Nanobody mutations at the interface with GrlR

The target was the T3SS negative regulator GrlR from Hyphomicrobium.

Target sequence: MLEDGLYGLRFVATDGDEPGASGGLAVLRSGTVLGSDPLGAVFTGTYEYDDGRELNRVRLRLDVPPDGVLVNGYAAGPHGATLHIAGAFPRASVDSAAYLQVAGSPISVEIRYLGPLPN

Starting nanobody, numbered sequentially: EVQLVESGGGVVQPGGSLRLSCAASGFISLADIMSWVRQAPGKGPEWVSSIIIGEGSTLYADSVKGRFTISRDNSKNTLYLQMNSLRPEDTALYYCAKEHLYQKGGWDYSSQGTLVTVSS

The two are predicted to dock like this:
């Protein structure tokens, strides 16, 4: 399950003929998410866990910088873009992979727990 | 807006099988979760099973694991629940639901349900 900590992320496009990949990092603290990728995209939002279904849920705002391009080929254009993402994935997808829909195309997110947050 | 219509209920003996269907008229997003929920006489709603549409994972309540299988047919926009090894405690009104992931607490339910009665 998602819990407070530092996470390493790997984003992989699962559609199209030439799937791309990229990395990222996220901090999860007290139900909030803050993360980024090396191209300058920033995502913020919430995470929660549904104990009854053993299900992680996220709601994210993704800010893509001017001229930014996501691994699934989405191009933000000269002014950048704000995208909204909602996703759900099983408990077992943590330390494995989850799927999220970003701008109408799926992205696989490999999620690896890296450790507790610093004091 | 999505309308959900379920069917396939009936009367079966213990140990029997039924397959429920839920036809959706409208758009189902790859970010949605589809679920089966049941309500036995005199009880509150009980979650039975879910499928995460774009992700593909299936989830089951402990009371039905190994006996029930949720699936879908994208070409027909239809959700299924295969129920095997039915028990009297599975007797309930079964309905399907769509969970909106962009809204906290956002659910669309079928309004009618399909009755499953398991008795000798």

All structures and effects on binding described here were computed, and none was measured.

The first candidate, H100N, was predicted to improve binding and became the current lead. Neither histidine nor asparagine made a steady target contact, so the benefit may have been indirect. Elsewhere, binder S29 gained a hydrogen bond to target Q101, and binder L30 moved from Q101 onto target T14 and Y99. Binder I52 and S57 lost contact with target L55 and P90, respectively.

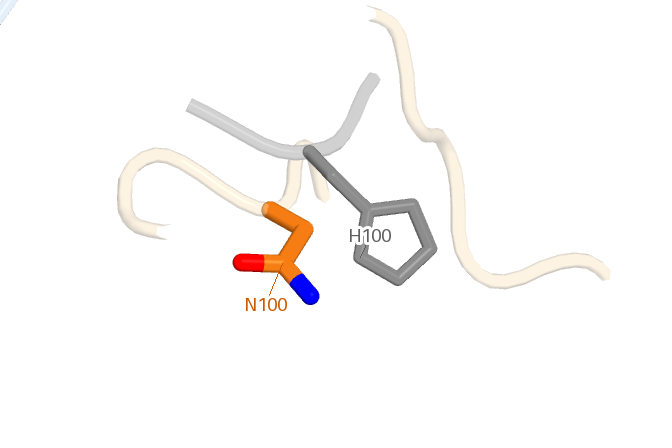
H100N, with the old side chain gray and the new one orange; target residues, blue in close-ups, are too distant to appear here. Each close-up shows one of several predicted models, with close polar atoms joined by dashes; the text counts only contacts that most of the models share.

With A31V, predicted affinity fell sharply against the current lead. Binder A31 sat against target Y99, L100 and Q101, and valine kept those contacts while also reaching P106. However, binder S50 lost its hydrogen bond to target R53. The branched side chain may have been too bulky for a snug site, shifting the nanobody.

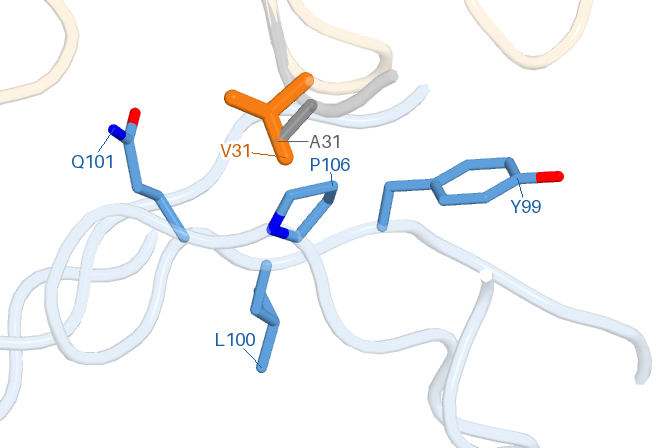
A31V beside target Y99, L100, Q101 and P106.

E55A was predicted to be deleterious. The binder's glutamate had rested against target P90 and Y99 and hydrogen-bonded to S93, whereas alanine only grazed Y99. A new contact between binder I52 and target F89 apparently did not make up for the lost reach and polar group.

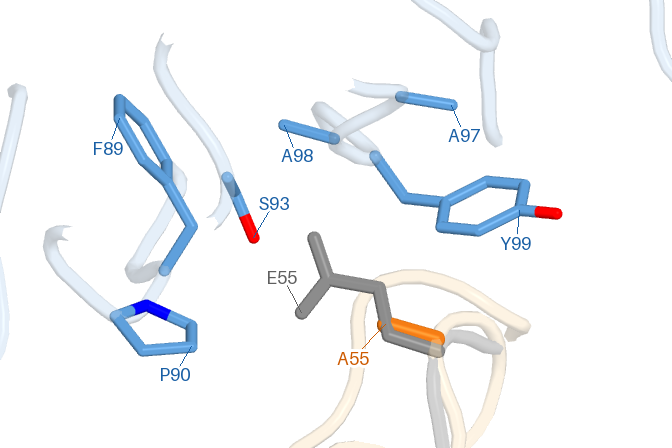
E55A with target F89, P90, S93 and Y99.

Arginine at the same position, E55R, also reduced predicted binding. It stayed against target Y99 and hydrogen-bonded to the backbone of A97, but gave up P90 and S93. Together with alanine, this suggested that length alone could not replace glutamate's carboxylate.

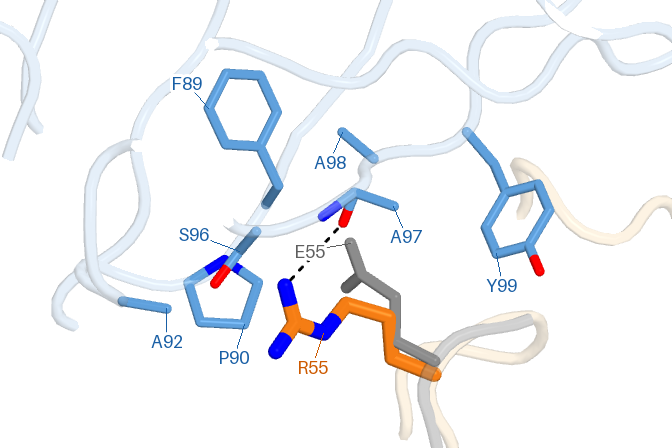
E55R near target P90, S93, A97 and Y99.

L59I was predicted to be neutral and was not kept. Binder L59 touched target L55, and isoleucine preserved that contact while adding target R53. Either aliphatic shape seemed able to cover this hydrophobic spot.

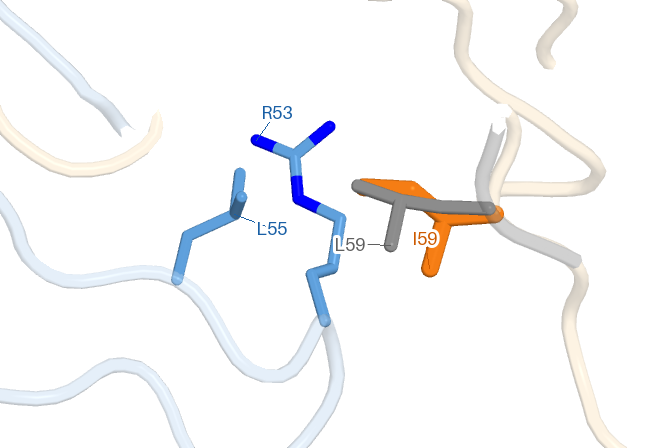
L59I next to target R53 and L55.

The candidate Y102P was predicted to impair binding severely. The binder's tyrosine had lain against target H84 and A86, while proline reached only A86. Binder S29 also lost its hydrogen bond to target Q101, and the contacts of binder L30 and I52 rearranged. Proline removes the aromatic ring and restricts the backbone, and either could have mattered.

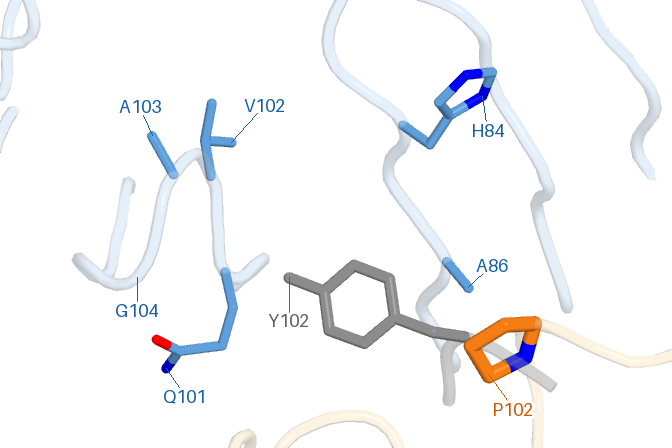
Y102P with target H84, A86 and Q101 through G104.

For I33D, predicted binding was greatly reduced. Binder I33 had only brushed target R53, L55 and A88, and the mutant could not be placed reliably, so its contacts were unknown. A plausible cost was stripping water from a carboxylate beside the nonpolar L55 and A88.

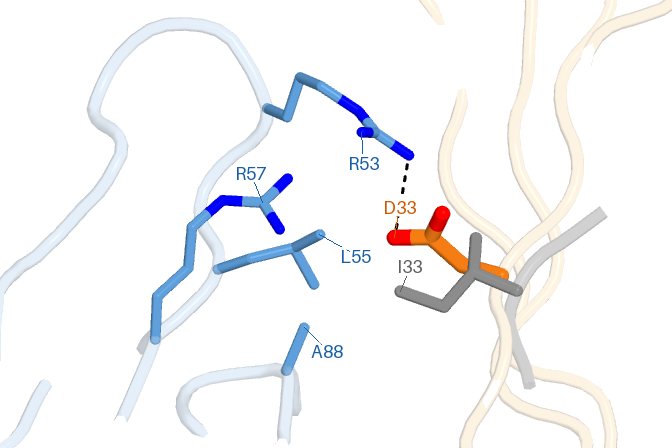
I33D and target R53, L55, R57 and A88.

S29P lowered predicted affinity. The binder's serine had hydrogen-bonded to target Q101, whereas proline, which lacks a hydroxyl, merely leaned on it. Other contacts came and went, with binder L30 leaving target T14 and binder E55 losing its bond to target S93. The missing hydroxyl or a stiffer loop could explain the drop.

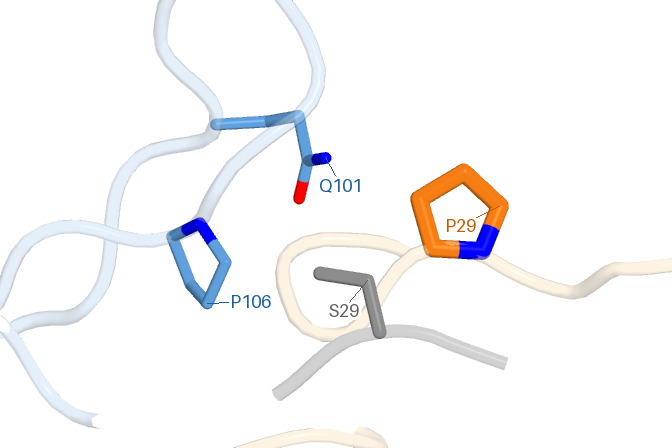
S29P beside target Q101 and P106.

L59D was predicted to be strongly deleterious. Binder leucine had covered target L55, and no dependable arrangement of the complex emerged with aspartate. Since isoleucine had been tolerated, the position probably needed hydrophobic character more than one exact shape.

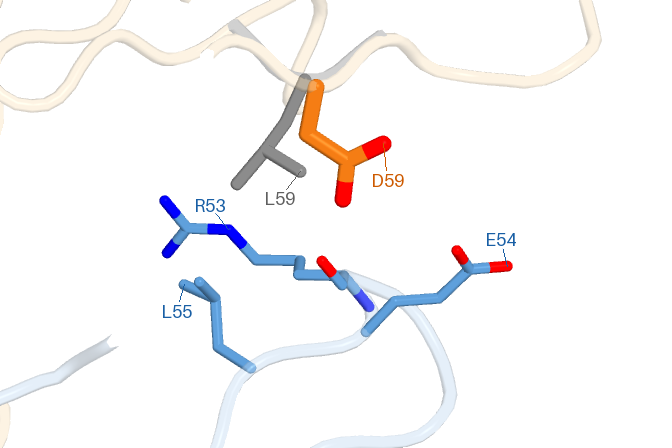
L59D, superimposed on the earlier design's pose, with target R53, E54 and L55.

Predicted affinity rose with I52L, which joined H100N in the current lead. Binder I52 had contacted only target P90, while leucine reached L55, F89 and P90. Moving the branch point one carbon outward likely let a side chain of the same size fit this nonpolar patch better.

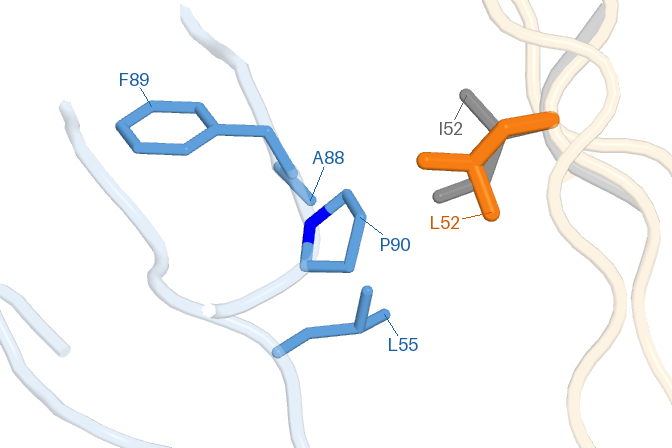
I52L among target L55, A88, F89 and P90.

On that background, I33W caused a large fall in predicted affinity. Binder I33 touched target A88, and tryptophan added contact with target L55 plus a hydrogen bond to the A88 backbone. Meanwhile, binder L52 lost target L55 and P90, and binder L30 lost target T14. The indole seemed to win its contacts by crowding out a useful neighbor.

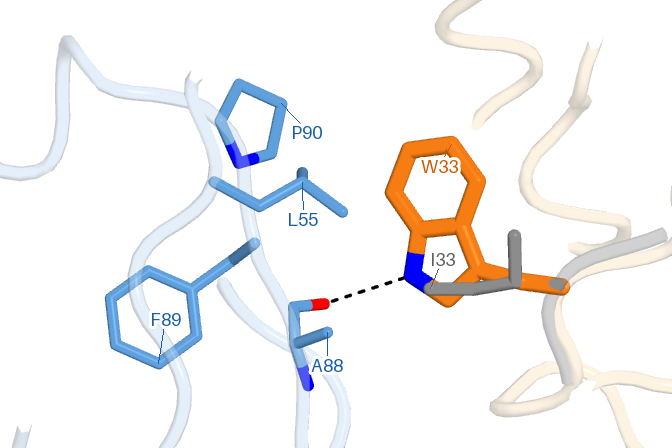
I33W with target L55, A88, F89 and P90.

G54K was predicted to impair binding greatly. Binder G54 had scarcely met target Y99. Lysine settled against that ring, but binder L30 lost target T14 and Y99, and binder L52 lost target L55. The added side chain may have displaced more valuable hydrophobic packing.

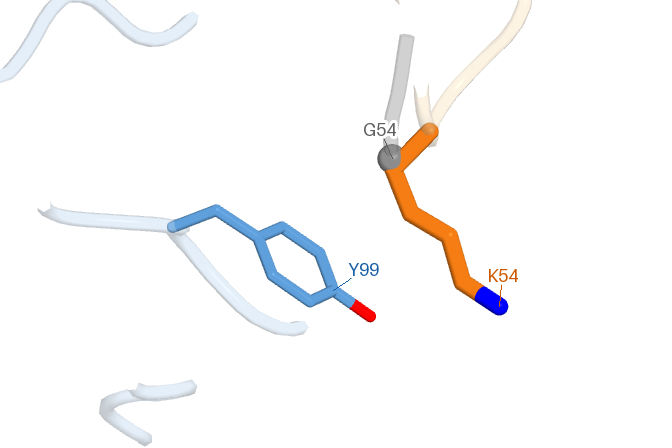
G54K next to target Y99.

M34L left predicted binding essentially unchanged, and the current lead kept methionine. Neither residue steadily contacted the target, consistent with a position that usually faces the nanobody's core. Binder Y102 lost its contact with target I85 at no evident cost.

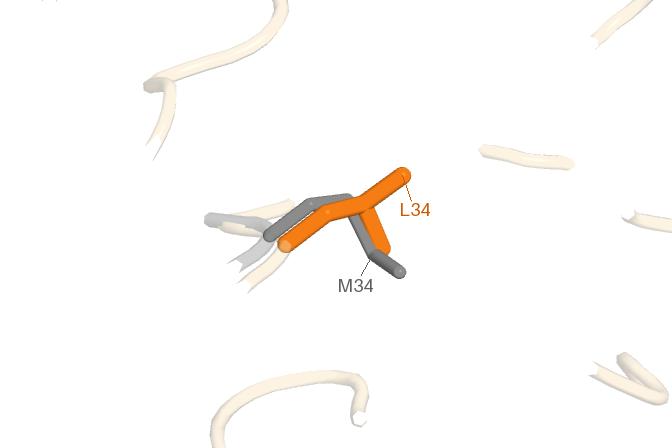
M34L, with no target residue near enough to draw.

With Y102I, predicted binding was much reduced. Isoleucine still touched target H84, I85 and A86, as the binder's tyrosine had, but the hydrogen bond to the H84 backbone disappeared. Taken with proline, this suggested that nonpolar contact alone could not replace tyrosine's flat ring and hydrogen-bonding ability.

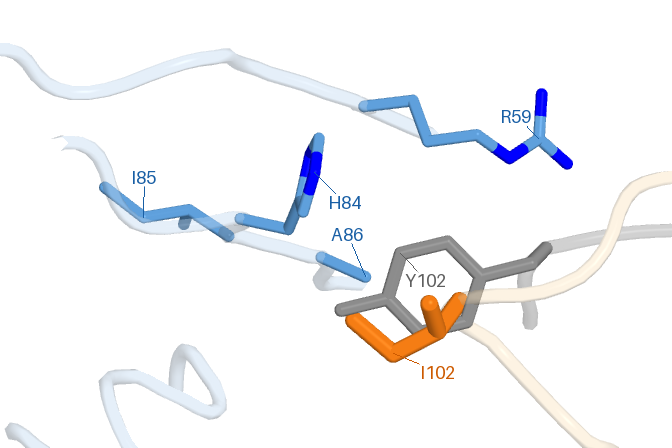
Y102I alongside target R59, H84, I85 and A86.

The mutation G54V was predicted to be deleterious. Valine pressed against target Y99, which glycine had only skimmed, and binder L30 again lost target T14 and Y99. As with lysine, filling this space appeared to disturb the neighboring binder loop.

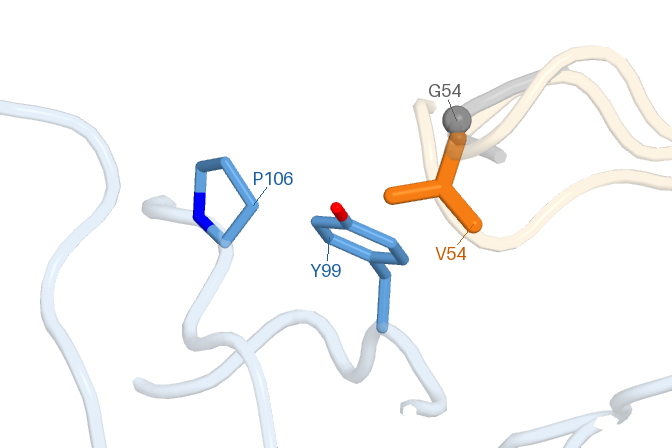
G54V with target Y99 and P106, the old binder superimposed on the new pose.

S50R was predicted to be beneficial and was carried into the current lead. Binder S50 had hydrogen-bonded to target R53. Arginine bonded to that residue's backbone and also lay against target L55. Binder I33 gained contact with L55 too, while binder L59 moved from it to target R53 and E54. Arginine's long stem and polar tip probably suited a site with a leucine beside an accessible backbone.

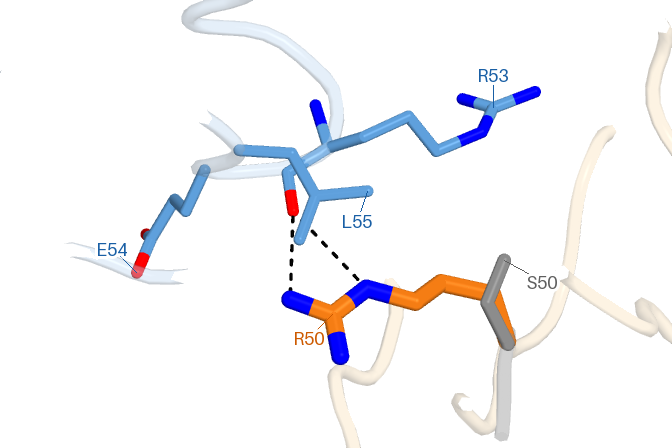
S50R beside target R53, E54 and L55.

G54N reduced predicted binding. Asparagine made fuller contact with target Y99 than glycine had, and binder L30 lost target T14. Charged, nonpolar and neutral polar replacements all shared that loss, pointing to a need for glycine's small size or backbone freedom.

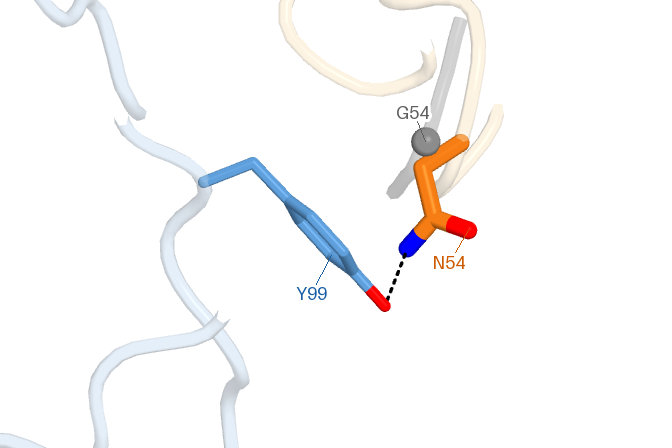
G54N near target Y99.

The best design overall was H100N/I52L/S50R, with a confidently modelled interface and predicted binding far better than that of the starting nanobody.

Its sequence: EVQLVESGGGVVQPGGSLRLSCAASGFISLADIMSWVRQAPGKGPEWVSRILIGEGSTLYADSVKGRFTISRDNSKNTLYLQMNSLRPEDTALYYCAKENLYQKGGWDYSSQGTLVTVSS

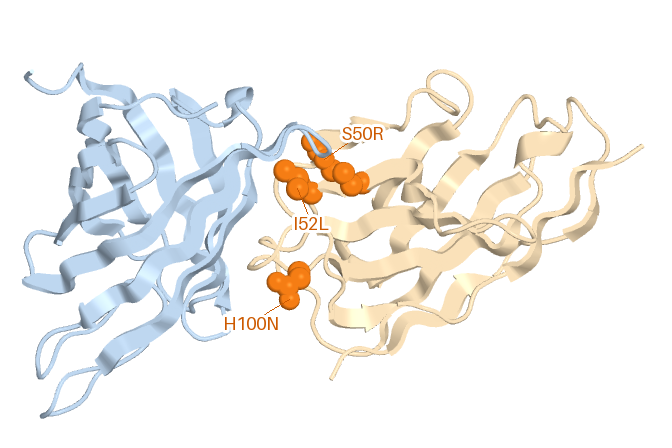
The whole final complex, with the target pale blue, the binder pale orange and the side chains that differ from the start as orange spheres.

Overall, the predictions favored well-fitted aliphatic side chains against target L55, A88 and P90, supplied by binder I33 and L52, with leucine or isoleucine at binder position 59. They also favored residues that combined packing with hydrogen bonding: binder R50 at target R53 and L55, and binder Y102 along target H84 to A86. Around target Y99 and Q101, the preferred binder residues were a hydrogen-bonding S29, a small A31, glycine at 54 and an acidic E55. Asparagine was preferred to histidine at binder position 100, where its backbone bonded to target R57 in the final model. Binder E99 formed salt bridges with target R53 and R57, though it was never varied.

The predictions disfavored aspartate at binder positions 33 and 59, extra bulk at 31, 33 and 54, proline at 29, and proline or isoleucine in place of Y102. Added contacts at a mutated residue often came with weaker predicted binding when other binder residues, especially L30 and L52, lost theirs.